Scientist: The surface this nanobody covers on the Holliday junction helicase RuvB is a patch of helices and loops, with hydrophobic side chains beside acidic ones.

Target: MEQIDALGLDELDRAFLRTLVNVYDGGPAGIEAIAATLGEERDTLEDVVEPYLLQIGFVRRTKRGREVTKQACEHLGLKYPKKMDPALREHKSDAEQPELFEQDNQ

Starting binder: QVQLVESGGGSVQAGGSLRLSCAASGYTSSIARMAWFRQAPGKGDERVAVILPSTGGTNYADSVKGRFTISQDNAKNTVYLQMNSLKPEDTALYYCASFEILELFNVKVNWGQGTQVTVSS

Colleague: All structures and binding effects here come from computation, not experiment. Numbering runs sequentially along each chain, without an antibody scheme.

Scientist: Binder F99 rests on target I4, G8 and Y52. Binder F105 contacts target G57, F58 and Q71 and shares a backbone hydrogen bond with I56. Is F99V plus F105I worth it?

Colleague: Probably not; binding is predicted to fall. V99 keeps only Y52, while I105 loses G57 and the hydrogen bond. The smaller side chains may cover too little surface. The starting design remains the incumbent.

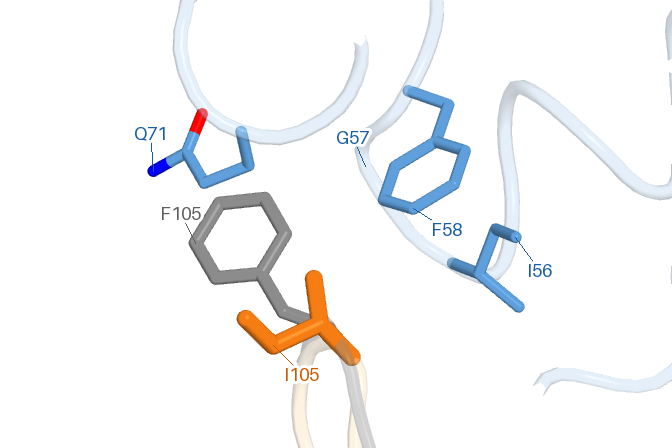
F105I beside target I56, G57, F58 and Q71, with the old side chain gray, the new orange and target residues blue. Only one of the repeated predictions is pictured each time, with dashes for its possible hydrogen bonds; the description keeps to bonds found in a majority of the models.

Scientist: Binder R33 salt-bridges target D13, hydrogen-bonds to G8's backbone and lies against Y52; binder V107 touches target L7 and I56. How does affinity change with R33K and V107P?

Colleague: Predicted affinity rises, making this mutant the incumbent. K33 keeps those interactions and P107 adds target Y52, though two hydrogen bonds disappear elsewhere. Proline may steady CDR3, but either edit could be responsible.

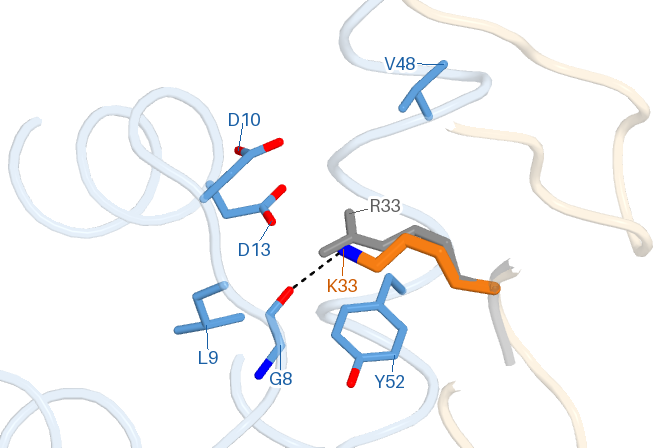
R33K near target G8, D13 and Y52.

Scientist: Does F105I alone, replacing the ring against target G57, F58 and Q71, help or hurt?

Colleague: It hurts predicted binding. Only the F58 contact survives, and the backbone bond goes. Branched isoleucine probably cannot lie where the flat ring does.

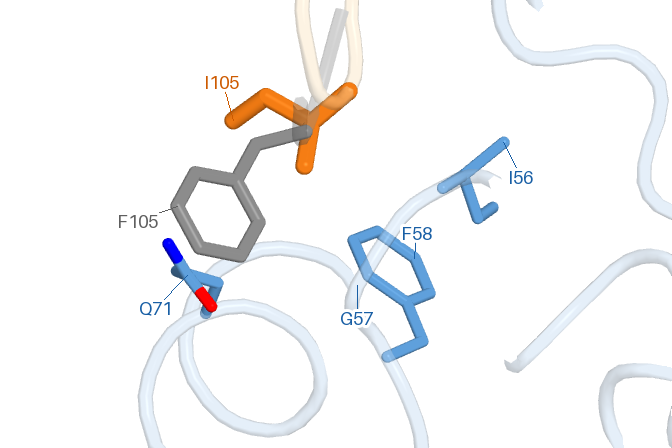
F105I against target I56, G57, F58 and Q71.

Scientist: Binder K33 holds target G8, D13 and Y52; binder T55 bonds to target D47's backbone and touches P51. Is K33F with T55K worthwhile?

Colleague: Probably not; binding is predicted to fall sharply. No reliable pose emerges, so new contacts are unknown. Phenylalanine cannot form the salt bridge, which may contribute.

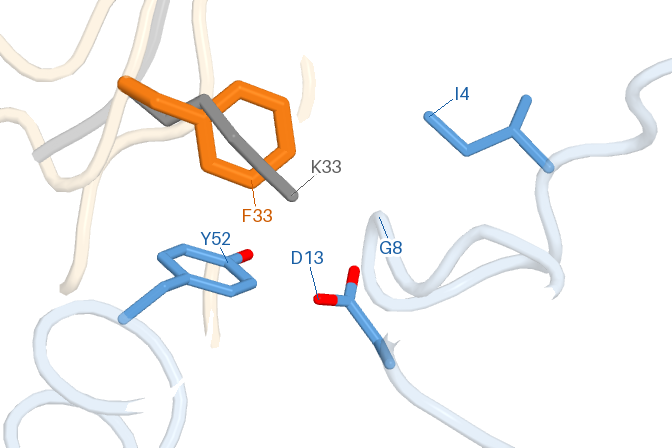
K33F overlaid on the earlier pose, near target I4, G8, D13 and Y52.

Scientist: What about K33I, at that salt bridge, with P107N, where proline meets target L7, Y52 and I56?

Colleague: Predicted affinity drops steeply, again without a dependable pose. Removing a charge beside an acid and putting a polar group into hydrophobic packing could both be costly.

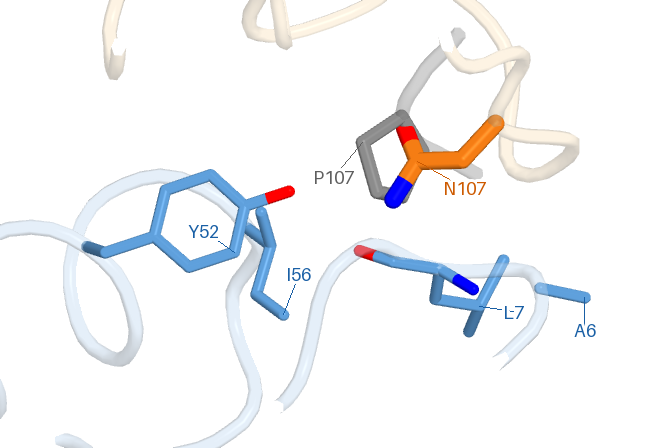
P107N overlaid on the earlier pose, near target L7, Y52 and I56.

Scientist: Binder T58 grazes target V48, and binder I101 sits against target Q55 and I56. Do T58I and I101H help or hurt?

Colleague: They hurt badly, by prediction. I58 stays peripheral; H101 hydrogen-bonds to Q55 but leaves I56. That bond may be poor compensation for hydrophobic contact, though neither edit is isolated.

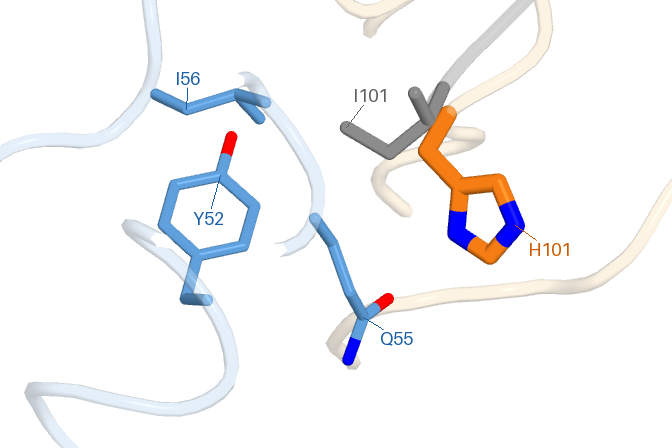
I101H beside target Y52, Q55 and I56.

Scientist: At those same positions, facing the same partners, is T58S with I101V worth it?

Colleague: Probably, yes. A gain in binding is predicted, and both edits enter the incumbent. Their contacts are unchanged, while binder F99 gains target L7. Smaller side chains may let the loops settle closer.

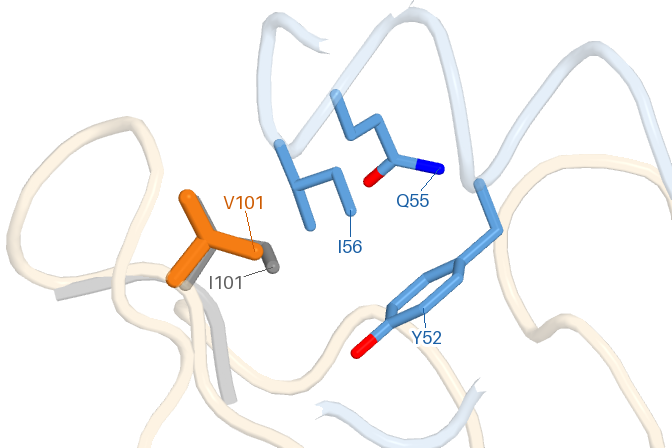
I101V beside target Y52, Q55 and I56.

Scientist: Binder N106 has no consistent partner, while K33 still engages target G8, D13 and Y52. Describe the effect of K33R with N106G.

Colleague: Predicted affinity falls a long way. The pose shifts, and R33 keeps D13 but bonds to the backbone of target V48 instead of G8. Arginine's length or glycine's flexibility might unsettle the fit.

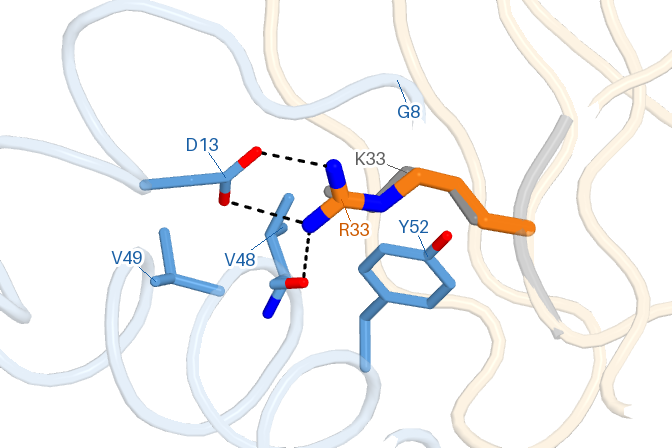
K33R near target G8, D13, V48 and Y52, with the old binder overlaid on the new pose.

Scientist: Binder L104 leans on target I56, next to F105's backbone bond. Would L104F with F105R help or hurt?

Colleague: It is expected to hurt greatly. F104 finds no lasting contact. R105 bonds to target L54's backbone but loses F58, Q71 and the I56 bond. Binder V101 also leaves I56, suggesting a poorly seated CDR3.

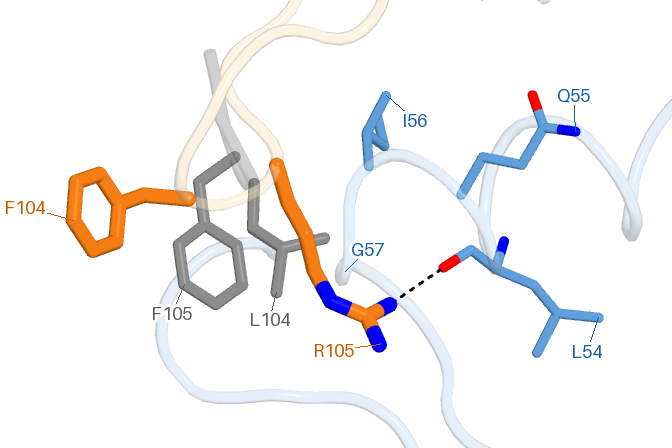
F105R and L104F near target L54, Q55, I56 and G57, with the old binder overlaid on the new pose.

Scientist: Consider K33Q, at the bridge to target D13, with F105A, at the ring on target G57, F58 and Q71. Worth it?

Colleague: Probably not; a large loss of binding is predicted. Q33 retains only target Y52; A105 keeps its backbone bond and Q71. Lost charge and lost bulk plausibly both matter.

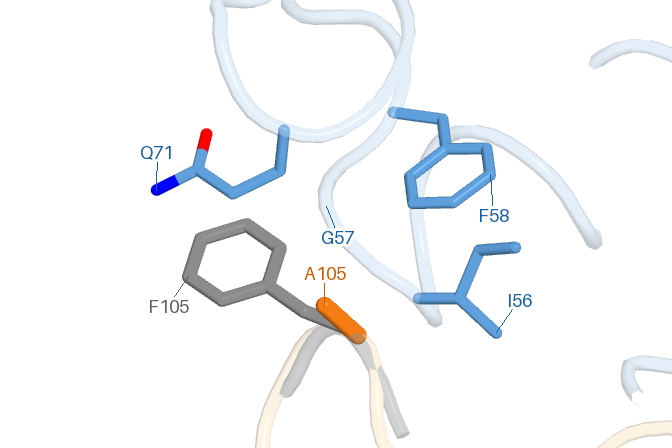
F105A beside target I56, G57, F58 and Q71.

Scientist: Binder V50 only brushes target V48. How does V50F change affinity?

Colleague: Predicted affinity rises, and this mutant becomes the incumbent. F50 now rests against V48, probably filling space that valine leaves open. That apparently outweighs binder L104 and P107 losing some packing.

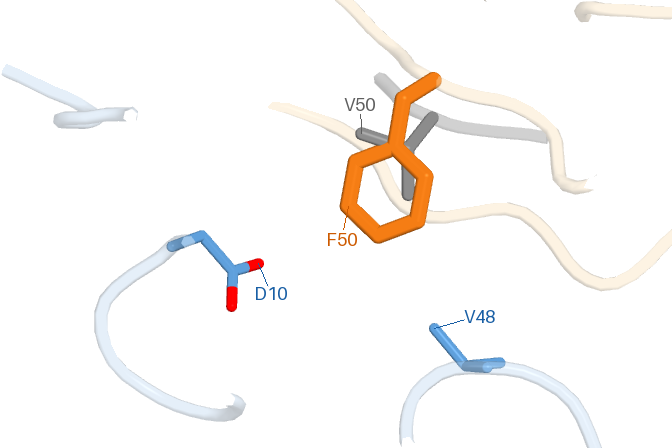
V50F near target D10 and V48.

Scientist: Binder N106 now skims target L7. Does N106D help or hurt?

Colleague: Neither; predicted binding is about level, so the incumbent stays. D106 also just skims L7, probably too peripheral for its charge to matter.

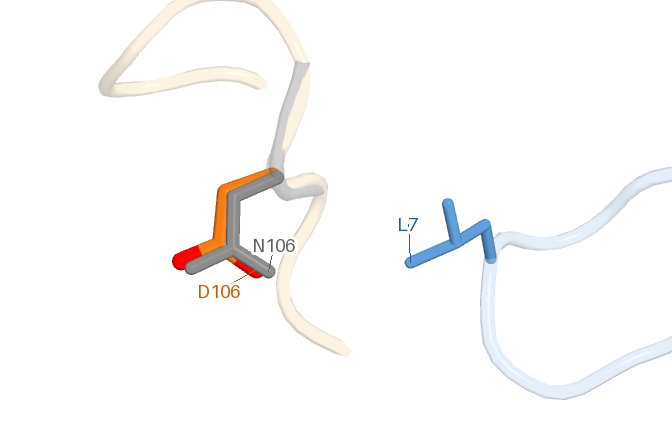
N106D beside target L7.

Scientist: Binder G57 lightly touches target D47 and V48. Is G57R worthwhile alongside K33L, at the bridge to target D13?

Colleague: Probably not; predicted binding falls heavily. There is no trustworthy pose to inspect, but leucine cannot pair with D13, and arginine may not fit in glycine's place.

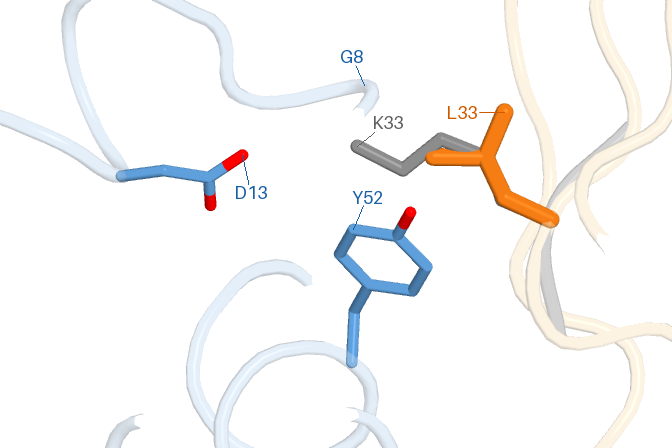
K33L overlaid on the earlier pose, near target G8, D13 and Y52.

Scientist: Binder S54 grazes target P51 and Q55, while binder T55 holds target D47 and P51. What follows from S54Q and T55H?

Colleague: Predicted affinity falls. H55 keeps threonine's contacts, including the hydrogen bond, and Q54 still grazes Q55, so the contacts offer little explanation.

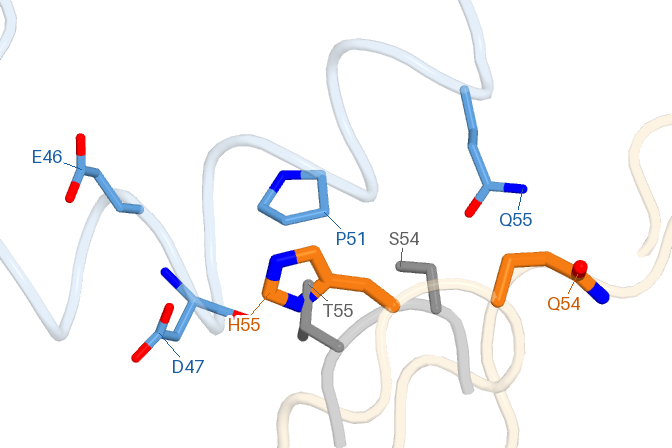
T55H and S54Q near target D47, P51 and Q55.

Scientist: Binder L104 now brushes target Q55, I56 and G57, with F105 still on target G57, F58 and Q71. Do L104M and F105I help or hurt?

Colleague: They hurt predicted binding severely. M104 has no stable partner, and I105 keeps only Q71, without the backbone bond. This echoes F105I alone, though methionine may add to the cost.

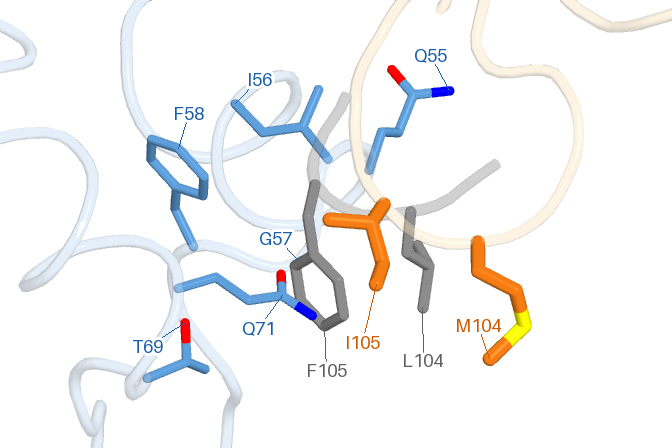
F105I and L104M near target Q55, I56, G57, F58 and Q71.

Scientist: Binder A32 sits against target Y52 and Q55. Is A32V worth it with F105Y, at the ring beside target F58?

Colleague: Probably not; binding is predicted to drop sharply. Both positions keep their contacts, leaving the cause unclear. Valine's extra bulk or tyrosine's hydroxyl might suit a snug site poorly.

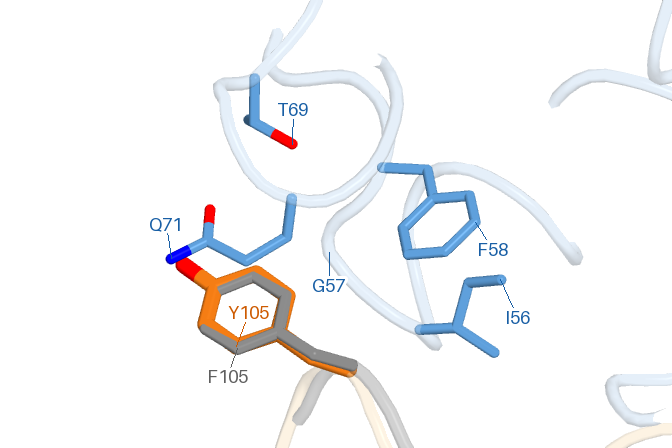
F105Y beside target I56, G57, F58, T69 and Q71.

Scientist: Which design comes out best overall?

Colleague: The incumbent carrying R33K, V50F, T58S, I101V and V107P. It is predicted to bind far better than the start, with a confidently modelled interface.

Its sequence: QVQLVESGGGSVQAGGSLRLSCAASGYTSSIAKMAWFRQAPGKGDERVAFILPSTGGSNYADSVKGRFTISQDNAKNTVYLQMNSLKPEDTALYYCASFEVLELFNPKVNWGQGTQVTVSS

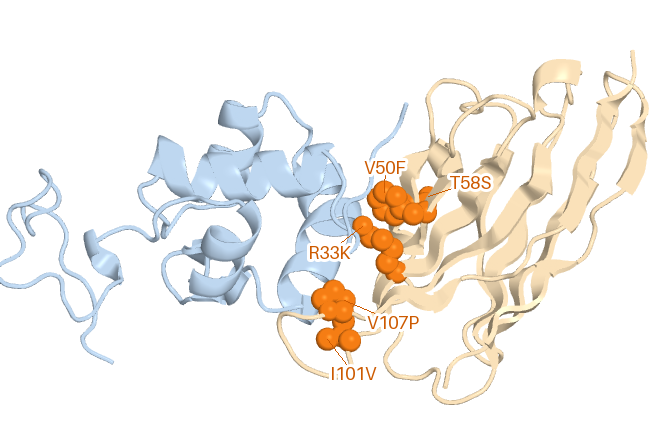
The final complex, with the target pale blue, the binder pale orange and side chains that differ from the start as orange spheres.

Scientist: So what does this target want from a binder?

Colleague: The predictions favor lysine at binder position 33, pairing with target D13 and G8's backbone, amid close hydrophobic packing. They favor phenylalanine at 50, against target V48, and at 105, against target G57, F58 and Q71 with a backbone bond to I56. Only those phenylalanine preferences rest on single edits.

The best model also covers target Y52 with binder A32, L52 and F99, and target I56 with compact, nonpolar V101 and P107. Binder T55 bonds to target D47's backbone, and binder R47 pairs with target E2 and D10.

The predictions argue against replacing F105 and, less certainly because the edits come in pairs, against removing the charge at 33, putting polar side chains at 101 or 107, or enlarging 32, 54 or 55.